A minibinder for the flagellar assembly factor FliW

The starting design is a 68-residue minibinder that lays a short strand, a loop and two helices against its target, FliW from Paenibacillus. All structures and binding effects described here are computed, and none has been measured.

Target sequence: MINHSDNEIVVNTGVFFTFKRGIPGFEEYTKFSIQQHDEHFSFLQSIENENLAFIIVNPFLFFKEYEFELSAIDLEELKITDQTEVAIRSIVTWGKELSQVTANLLAPLVFNVKEHIGKQIVLNKTEYTSKHSLLPNNKTTGGGASC

Starting binder: MRFRNETEDEEMSDEEIRRAAESIMRFLEGLMRAAANGDEAERELIERMASSGERMARRQALAARRSQ

A model of the two together, with the target as the first chain:
Amino acid sequence: MINHSDNEIVVNTGVFFTFKRGIPGFEEYTKFSIQQHDEHFSFLQSIENENLAFIIVNPFLFFKEYEFELSAIDLEELKITDQTEVAIRSIVTWGKELSQVTANLLAPLVFNVKEHIGKQIVLNKTEYTSKHSLLPNNKTTGGGASC
Amino acid sequence: MRFRNETEDEEMSDEEIRRAAESIMRFLEGLMRAAANGDEAERELIERMASSGERMARRQALAARRSQ
């Protein structure tokens, strides 16, 4: 079940989140809104550039084994004191082939929905990568790849 | 603080996951077709968004080398 914080981030129109350091590779953009597309994915829309929007998903729905810890420093920077304040999303990336549509599990987006701040955090000491296929038959990290 | 799937009774079936991934892929196909007809600045921005994951992978590789 999506917690209350996940619901608020998806339906909370007219509110933007501040990424104080931007998103790596797009550091000049610090203000984004979340715009729901359907029940499965949303857009992280730059308020500062109408042509910049990332496709984001709830990674826990696509990758049941996905888990990670945030450091105390990251929690303090994000002003997180309780999990009910937090929403997690992963940026979707893609290549020339549609089978190359992937989620970046190495660097999740972490939102504090109470304080309206966010950060892309690169995980340390993890086997997650920036390219995990959204197709269910891709088991390179958790299962056999016989298909 | 540990983050993981906290939903005990709700999970997407493999069929639902596949439909969701296909919905995203169909949307991206349309986006890429529209980008082919857009101006150069729009195409460049879409390419940057599409390849942002490779930028993260490069940063991870550099960090691993420094910590060795």
């Amino acid at each position: 079940m999506i917690n209350h914080s996940d619901n608020e981030i998806v339906v909370n129109t007219g509110v933007f989140f501040t990424f104080k350091r931007g998103i790596p590779g797009f550091e000049e953009y610090t203000k984004f809104s979340i715009q729901q597309h359907d029940e499965h994915f949303s857009f992280l829309q730059s308020i500062e550039n109408e042509n910049l929007a990332f496709i984001i998903v709830n990674p826990f729905l696509f990758f049941k084994e996905y888990e990670f810890e945030l450091s105390a420093i990251d929690l303090e920077e994000l002003k997180i004191t309780d999990q009910t304040e937090v929403a997690i999303r992963s940026i979707v990336t893609w290549g020339k082939e549609l089978s190359q549509v992937t989620a970046n599990l190495l660097a999740p987006l972490v939102f504090n929905v109470k304080e309206h701040i966010g950060k892309q955090i690169v995980l340390n000491k993890t086997e997650y990568t920036s390219k995990h296929s959204l197709l269910p038959n891709n088991k390179t990290t958790g299962g056999g790849a016989s298909c | 603080m540990r983050f993981r799937n906290e939903t005990e009774d709700e999970e997407m079936s493999d069929e639902e996951i596949r439909r969701a991934a296909e919905s995203i892929m169909r949307f991206l196909e349309g986006l890429m077709r529209a980008a082919a007809n857009g101006d150069e600045a729009e195409r460049e921005l879409i390419e940057r968004m599409a390849s942002s994951g490779e930028r993260m992978a490069r940063r991870q590789a550099l960090a691993a080398r420094r910590s060795q």

The binder's M1 and F3 pair backbone to backbone with target L70 and F68. Its first helix rests on a largely hydrophobic surface that includes target F41, I55, F62 and W94, while its second crosses target P24, F26 and F54. Each round mutates the best design so far, and mutations are carried forward only when they improve on it.

1. Binder T7 and E10 touch target M1, and binder I24 rests on target F41. What happens to binding with T7E/E10G/I24L? Predicted binding stays put. The mutated loop positions let go of target M1, while L24 adds target I55 and V101. Either these changes matter little or they offset each other.

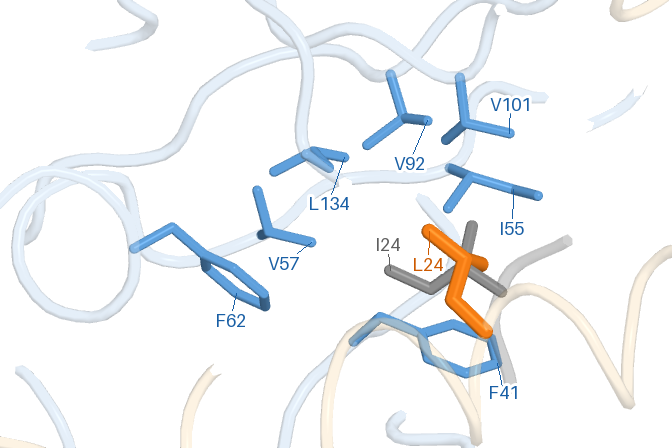
I24L among target F41, I55 and V101, with the old side chain gray, the new one orange and target residues blue. In every panel, a dashed line is a polar contact in that particular model; a bond that most other predictions lack is treated as absent in the text.

2. Binder A61, in the second helix, has no lasting contact with FliW. Does A61G make a weaker binder? Not weaker, just about equivalent in the prediction. Glycine makes no steady contact either, which suggests that this position contributes little to the interface.

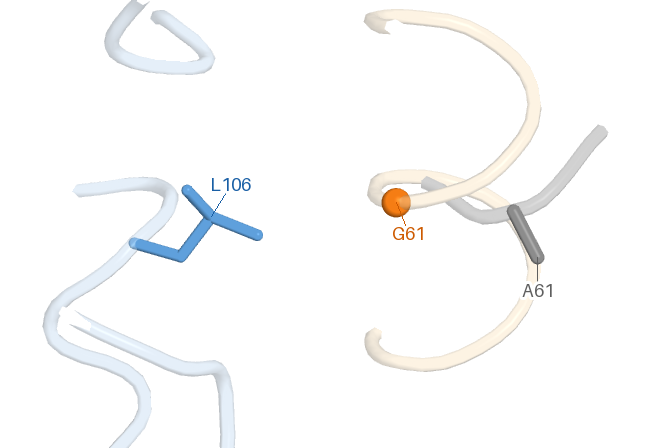
A61G near target L106, with the old binder laid onto the new pose.

3. Binder loop residues R4 and M12 lie against target E67 and L61, respectively, and binder I24 meets target F41. Should R4V/M12W/I24F bind worse than the best design so far? Yes, it is expected to bind far worse. No reliable placement emerges, so contacts cannot explain the drop. The bulky new rings may crowd the interface, but no mutation is tested alone.

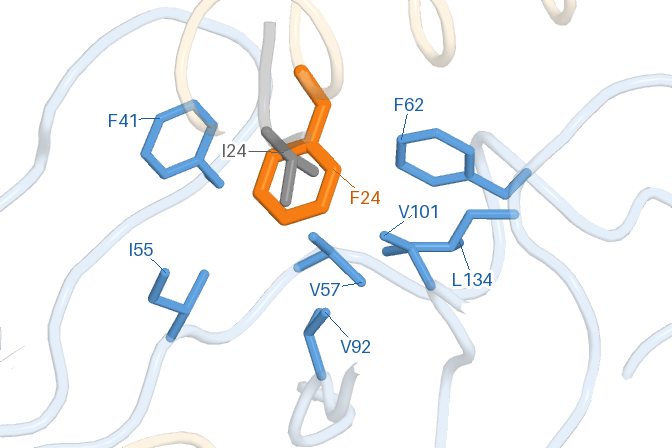
I24F beside target F41, I55, F62 and V101.

4. Binder M1 touches target L75 and I80, binder F3 nestles against target F68, V86 and I88, and binder F27 meets target H37, F41 and F43. Does M1R/F3E/F27L make a better binder? No, a far worse one by prediction. Where this variant sits is uncertain. Placing charges against hydrophobic side chains is a plausible cause, though losing the F27 ring may also matter.

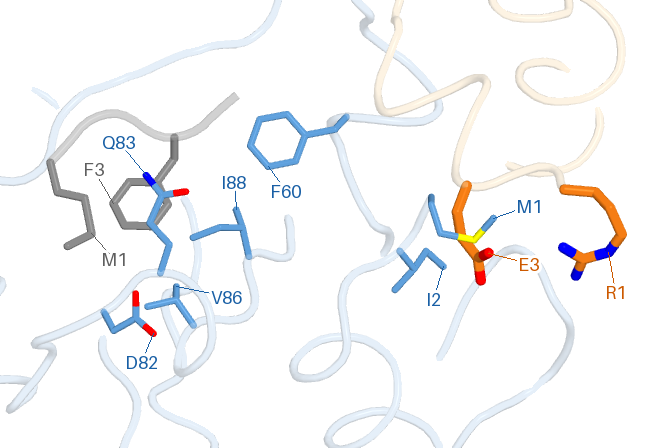
M1R and F3E near target Q83, V86 and I88, with the variant laid onto the earlier design's pose.

5. Binder R4 contacts target E67, binder I24 contacts target F41, and binder R55 grazes target G25 and F26. Does R4A/I24R/R55H improve recognition of FliW? No, modelled recognition worsens. A4 retains target E67 and H55 rests on target F26, but R24 leaves target F41 to hydrogen-bond with the backbone of target F62 and L135. The binder shifts, perhaps because arginine suits the hydrophobic site poorly.

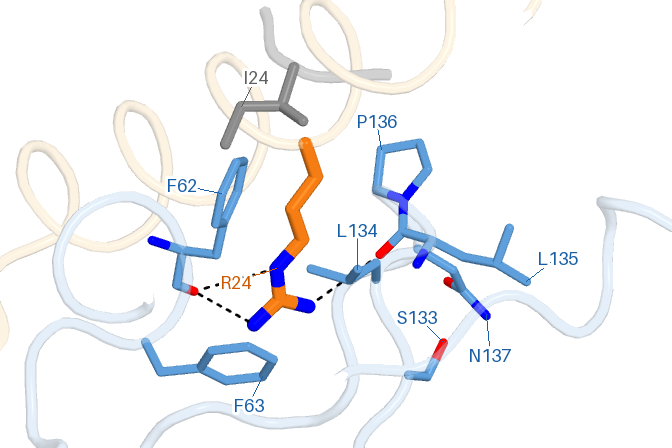
I24R near target F62, L134, L135 and P136, with the old binder laid onto the new pose.

6. Binder L28 sits against target I55, W94 and V101, binder R59 skims target P24 and G25, and binder Q60 meets target L106. What does L28I/R59S/Q60F do to binding? Computed binding stays about level. I28 keeps target I55 and W94, S59 has no steady partner, and F60 adds target V122. Isoleucine probably preserves enough of leucine's hydrophobic packing.

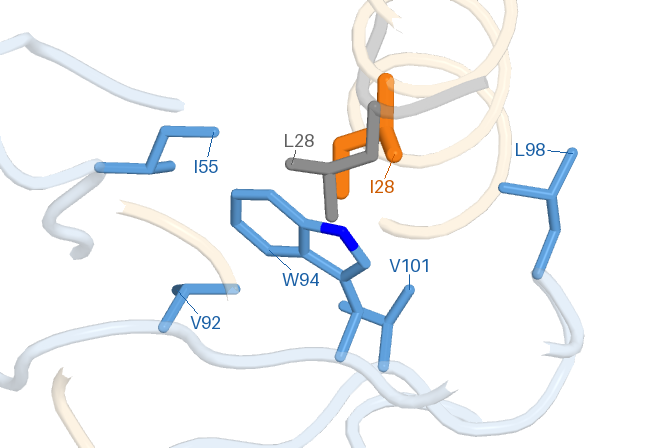
L28I among target I55, W94, L98 and V101.

7. Binder N5, early in the loop, leans on target F60. Does N5S weaken the binder? No, it is predicted to be stronger, and N5S is carried forward. Serine leans on the same target residue, so the contacts leave the gain unexplained.

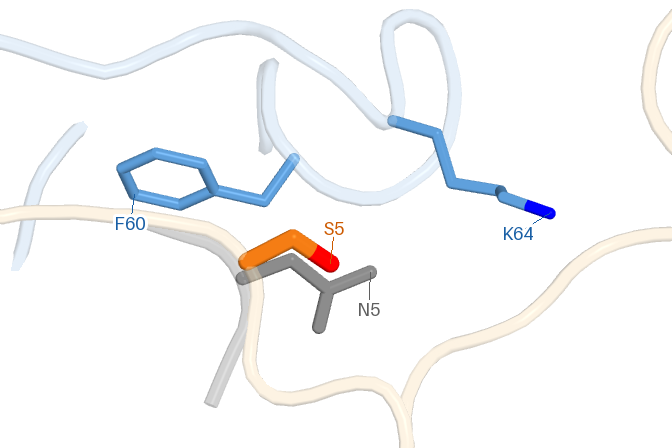
N5S beside target F60 and K64.

8. Binder A20 sits against target H40 and F62, binder S23 hydrogen-bonds to target D38, and binder M56 touches target P24 and A107. Should A20S/S23R/M56Y bind worse than the N5S design? Yes, the prediction is worse. S20 and R23 hydrogen-bond to target H40, and Y56 lies among target I23, P24, F26 and I91. The binder shifts and its first helix loses packing with target L134 and V101, which may outweigh the new bonds.

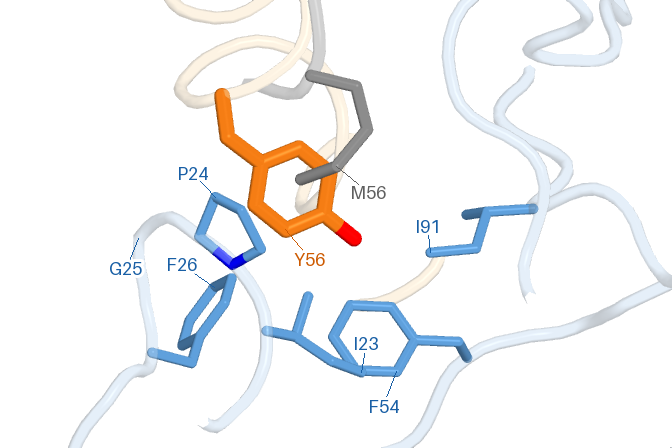
M56Y near target I23, P24, F26 and I91, with the old binder laid onto the new pose.

9. Binder R48 hydrogen-bonds to the backbone of target G25 and lies on target F26, which binder S52 only brushes. Binder A20 meets target H40 and F62. Is A20S/R48K/S52T a better binder? No, it is modelled as a worse one. S20 bonds to target H40 and T52 settles on target F26, but K48 finds no stable partner, and binder M49 loses target F26, L52 and F54. A loosened second helix may contribute.

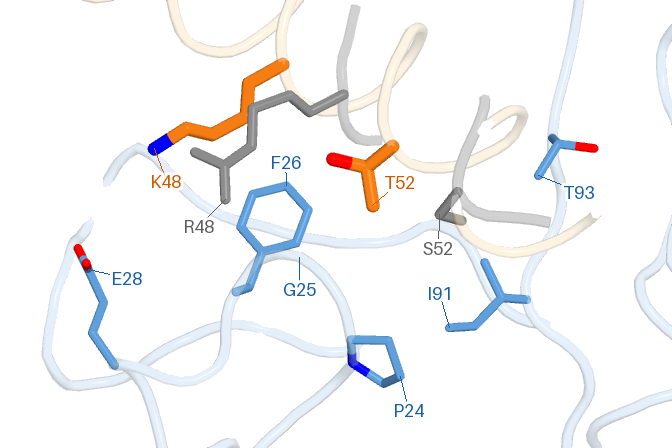
S52T and R48K near target G25, F26, I91 and T93.

10. Binder M1 touches target L75, I80, D82 and Q83, binder E6 grazes target N3, and binder A20 meets target H40 and F62. Does M1K/E6S/A20S confer improved recognition? No, predicted recognition worsens. K1 keeps the strand pairing but packs only against target L75, S6 remains peripheral, and S20 bonds to target H40. Reduced packing at the strand's tip could share the blame with A20S.

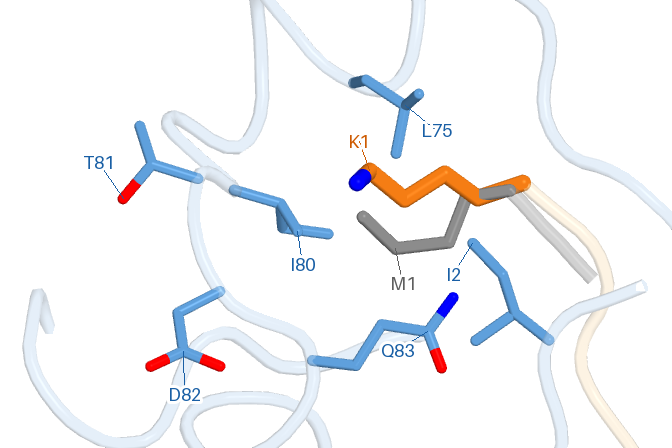
M1K beside target L75, I80, D82 and Q83.

11. Binder E10 touches target L61 near the like-charged target D6, binder E11 lies against target K64, and binder L28 meets target I55 and W94. What happens to binding with E10K/E11H/L28M? It is predicted to decrease. K10 moves to target I2, while H11 and M28 keep the old partners. The cost may be indirect, since binder A50 loses its backbone hydrogen bond with target W94.

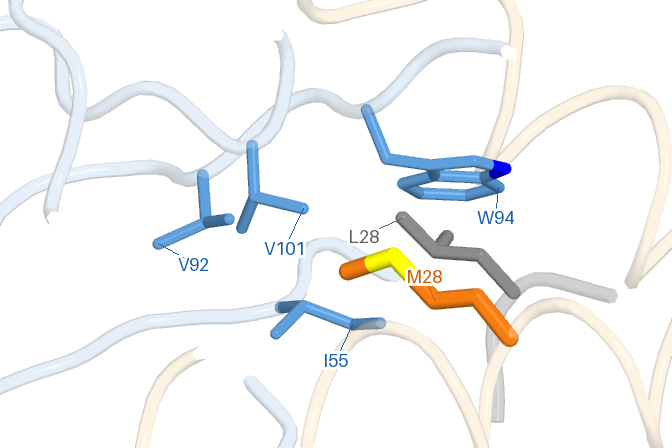
L28M among target I55, V92, W94 and V101.

12. Binder E10 touches target L61. In the second helix, E54 forms a salt bridge with target K131 and A63 has no steady contact. Does E10F/E54Q/A63E make a weaker binder? Yes, a weaker one as computed. F10 only skims target N3 and L61, and neither Q54 nor E63 engages FliW. Giving up a salt bridge while adding a ring with little to rest on is probably a poor trade.

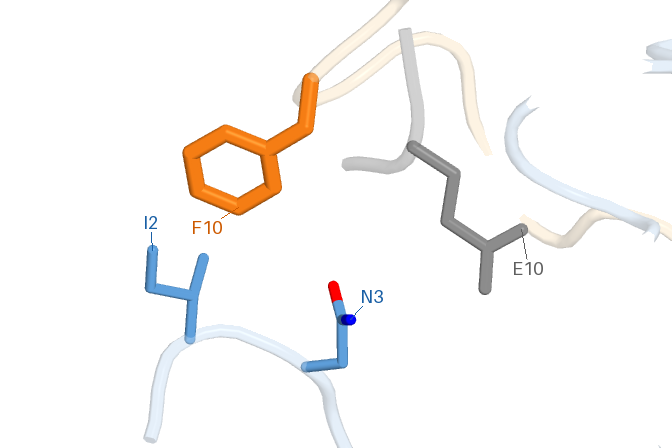
E10F near target I2 and N3, with the old binder laid onto the new pose.

13. Binder L31, in the first helix, makes only glancing contact with target W94. Should L31A bind worse than the best design so far? Yes, it is expected to. A31 has no steady contact, the binder shifts, and its L45 comes away from target N51 and L52. Leucine may help position the helices despite touching FliW so lightly.

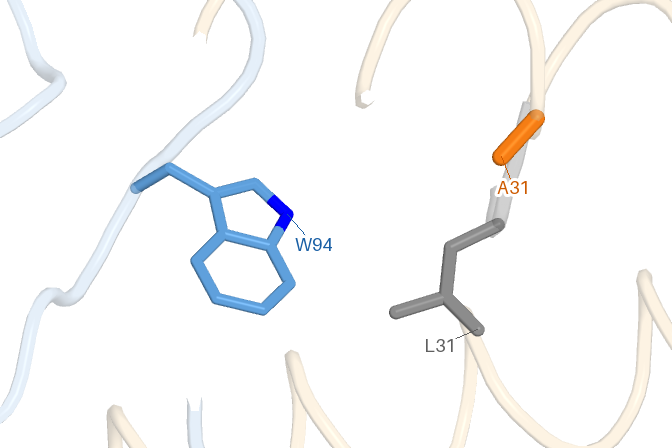
L31A beside target W94.

14. Binder E11 lies against target K64. Does E11R make this a better binder? No, the prediction is a worse one. R11 stays beside that lysine, so repulsion between positive charges is a likely cause. Farther away, binder M49 also loses target F26 and F54.

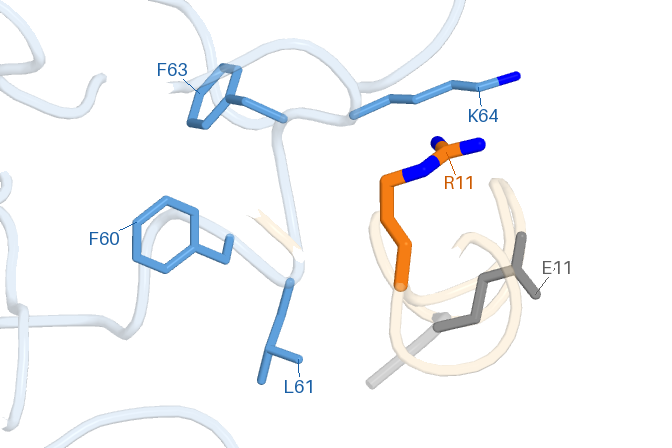
E11R near target F60, L61, F63 and K64.

15. Binder A20 fits against target H40 and F62. Does A20Q improve recognition? No, computed recognition worsens. Q20 keeps only target F62, the binder moves, and its S23 loses the hydrogen bond to target D38. Glutamine is probably too large or too polar for this spot.

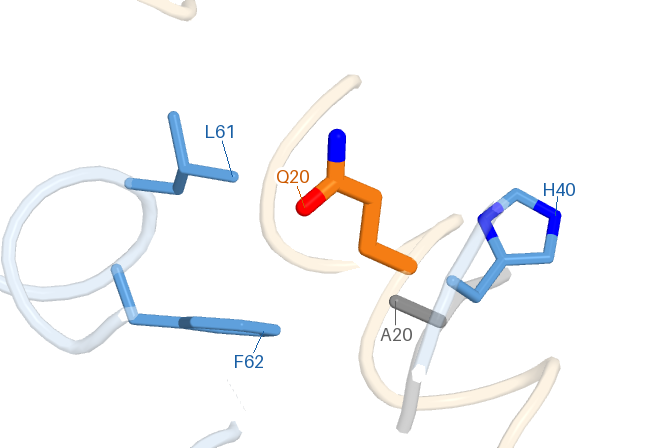
A20Q beside target H40, L61 and F62.

16. Binder R48 contacts target G25 and F26, binder M49 covers target F26, L52, A53 and F54, and binder M56 touches target P24 and A107. What happens to binding with R48K/M49L/M56Y? Predicted binding increases greatly, and all three mutations are carried forward. K48 hydrogen-bonds to target Q45 and the backbone of target E50, while L49 packs among target F43, A53, F54, I55 and W94. Y56 meets target I23, F26, F54 and I91 and hydrogen-bonds to target N104 and Q120, a setting that suits a ring tipped with a hydroxyl. R48K and M56Y each appear in an earlier losing variant, so the gain may depend on this combination or on the absence of their earlier companions.

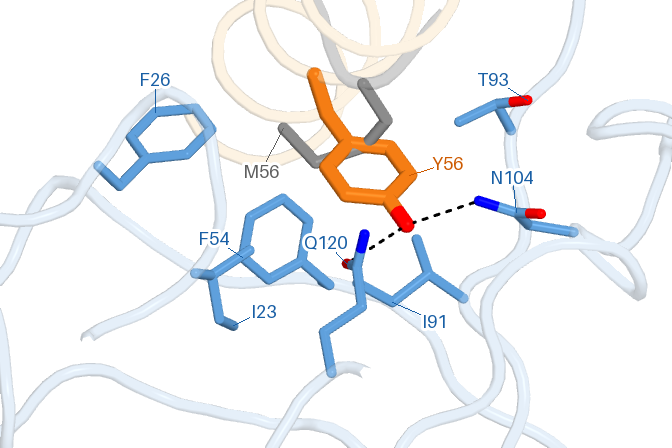
M56Y among target I23, F26, F54, N104 and Q120, with the old binder laid onto the new pose.

17. Binder A20 still sits against target H40 and F62. Does A20S alone make the binder weaker? Yes, weaker in the prediction. Serine keeps both neighbours and hydrogen-bonds to target H40, yet binder Q60 loses its bond to target N104. The new bond may not repay the cost of taking a hydroxyl out of water, and A20S may likewise have contributed in rounds 8 to 10.

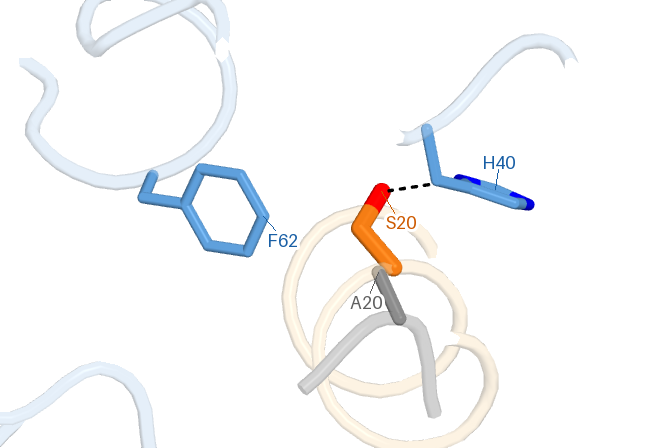
A20S beside target H40 and F62.

18. Binder I24 rests on target F41, binder S52 hydrogen-bonds to the backbone of target N51 and A53, and binder G53 grazes target T93. Should I24L/S52T/G53Q bind worse than the best design so far? Yes, it is modelled to bind worse. L24 adds target I55 and Q53 reaches target T93 and W94, while T52 gains packing but drops the bond to target N51. Binder L49 and Y56 lose target F54 and I23, respectively. Since I24L is tolerated in round 1, added bulk in the second helix seems the likelier cause.

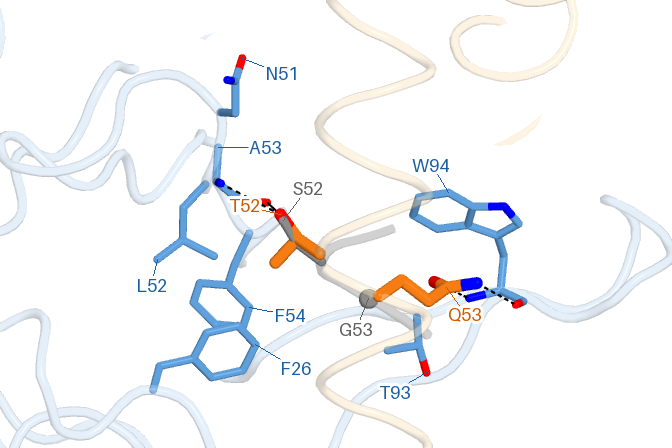
S52T and G53Q near target F26, N51, A53, F54, T93 and W94.

The best design overall comes from round 16. It carries N5S/R48K/M49L/M56Y and is predicted to bind far better than the start, with a confidently modelled interface.

Final binder: MRFRSETEDEEMSDEEIRRAAESIMRFLEGLMRAAANGDEAERELIEKLASSGERYARRQALAARRSQ

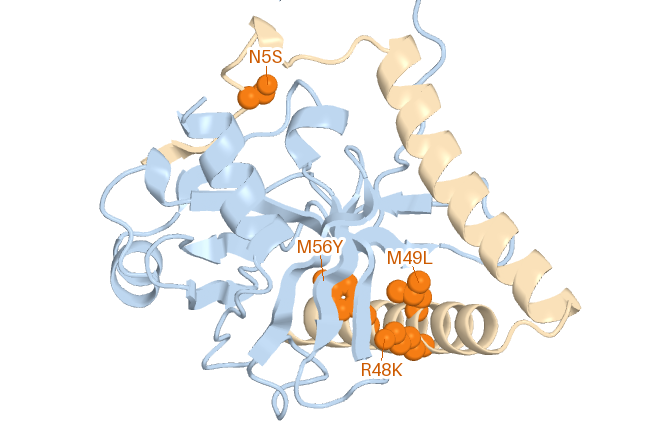
The final complex, with the target pale blue, the binder pale orange and side chains that differ from the start as orange spheres.

Against FliW, the predictions favor a binder strand that pairs with target F68 and L70 and carries hydrophobic side chains at M1 and F3, with R2 forming salt bridges to target E67 and E69. In the binder's loop, they prefer serine to asparagine at position 5, and glutamate to arginine at position 11, beside target K64.

Along the first helix, they favor a small, nonpolar A20, aliphatic residues at 24 and 28, and leucine at 31, with M25 and F27 completing the hydrophobic face. In the second helix, they favor K48, L49 and Y56 as a set: a lysine for polar partners, a leucine for the patch around target F54 and W94, and a tyrosine that both packs and hydrogen-bonds. Between them, the small S52 bonds to the target backbone.

The predictions argue directly against serine or glutamine at binder position 20, arginine at 11 and alanine at 31. On evidence from combined mutations only, they also discourage charges at 1 and 3, a ring or a charge at 24, and extra bulk at 52 and 53.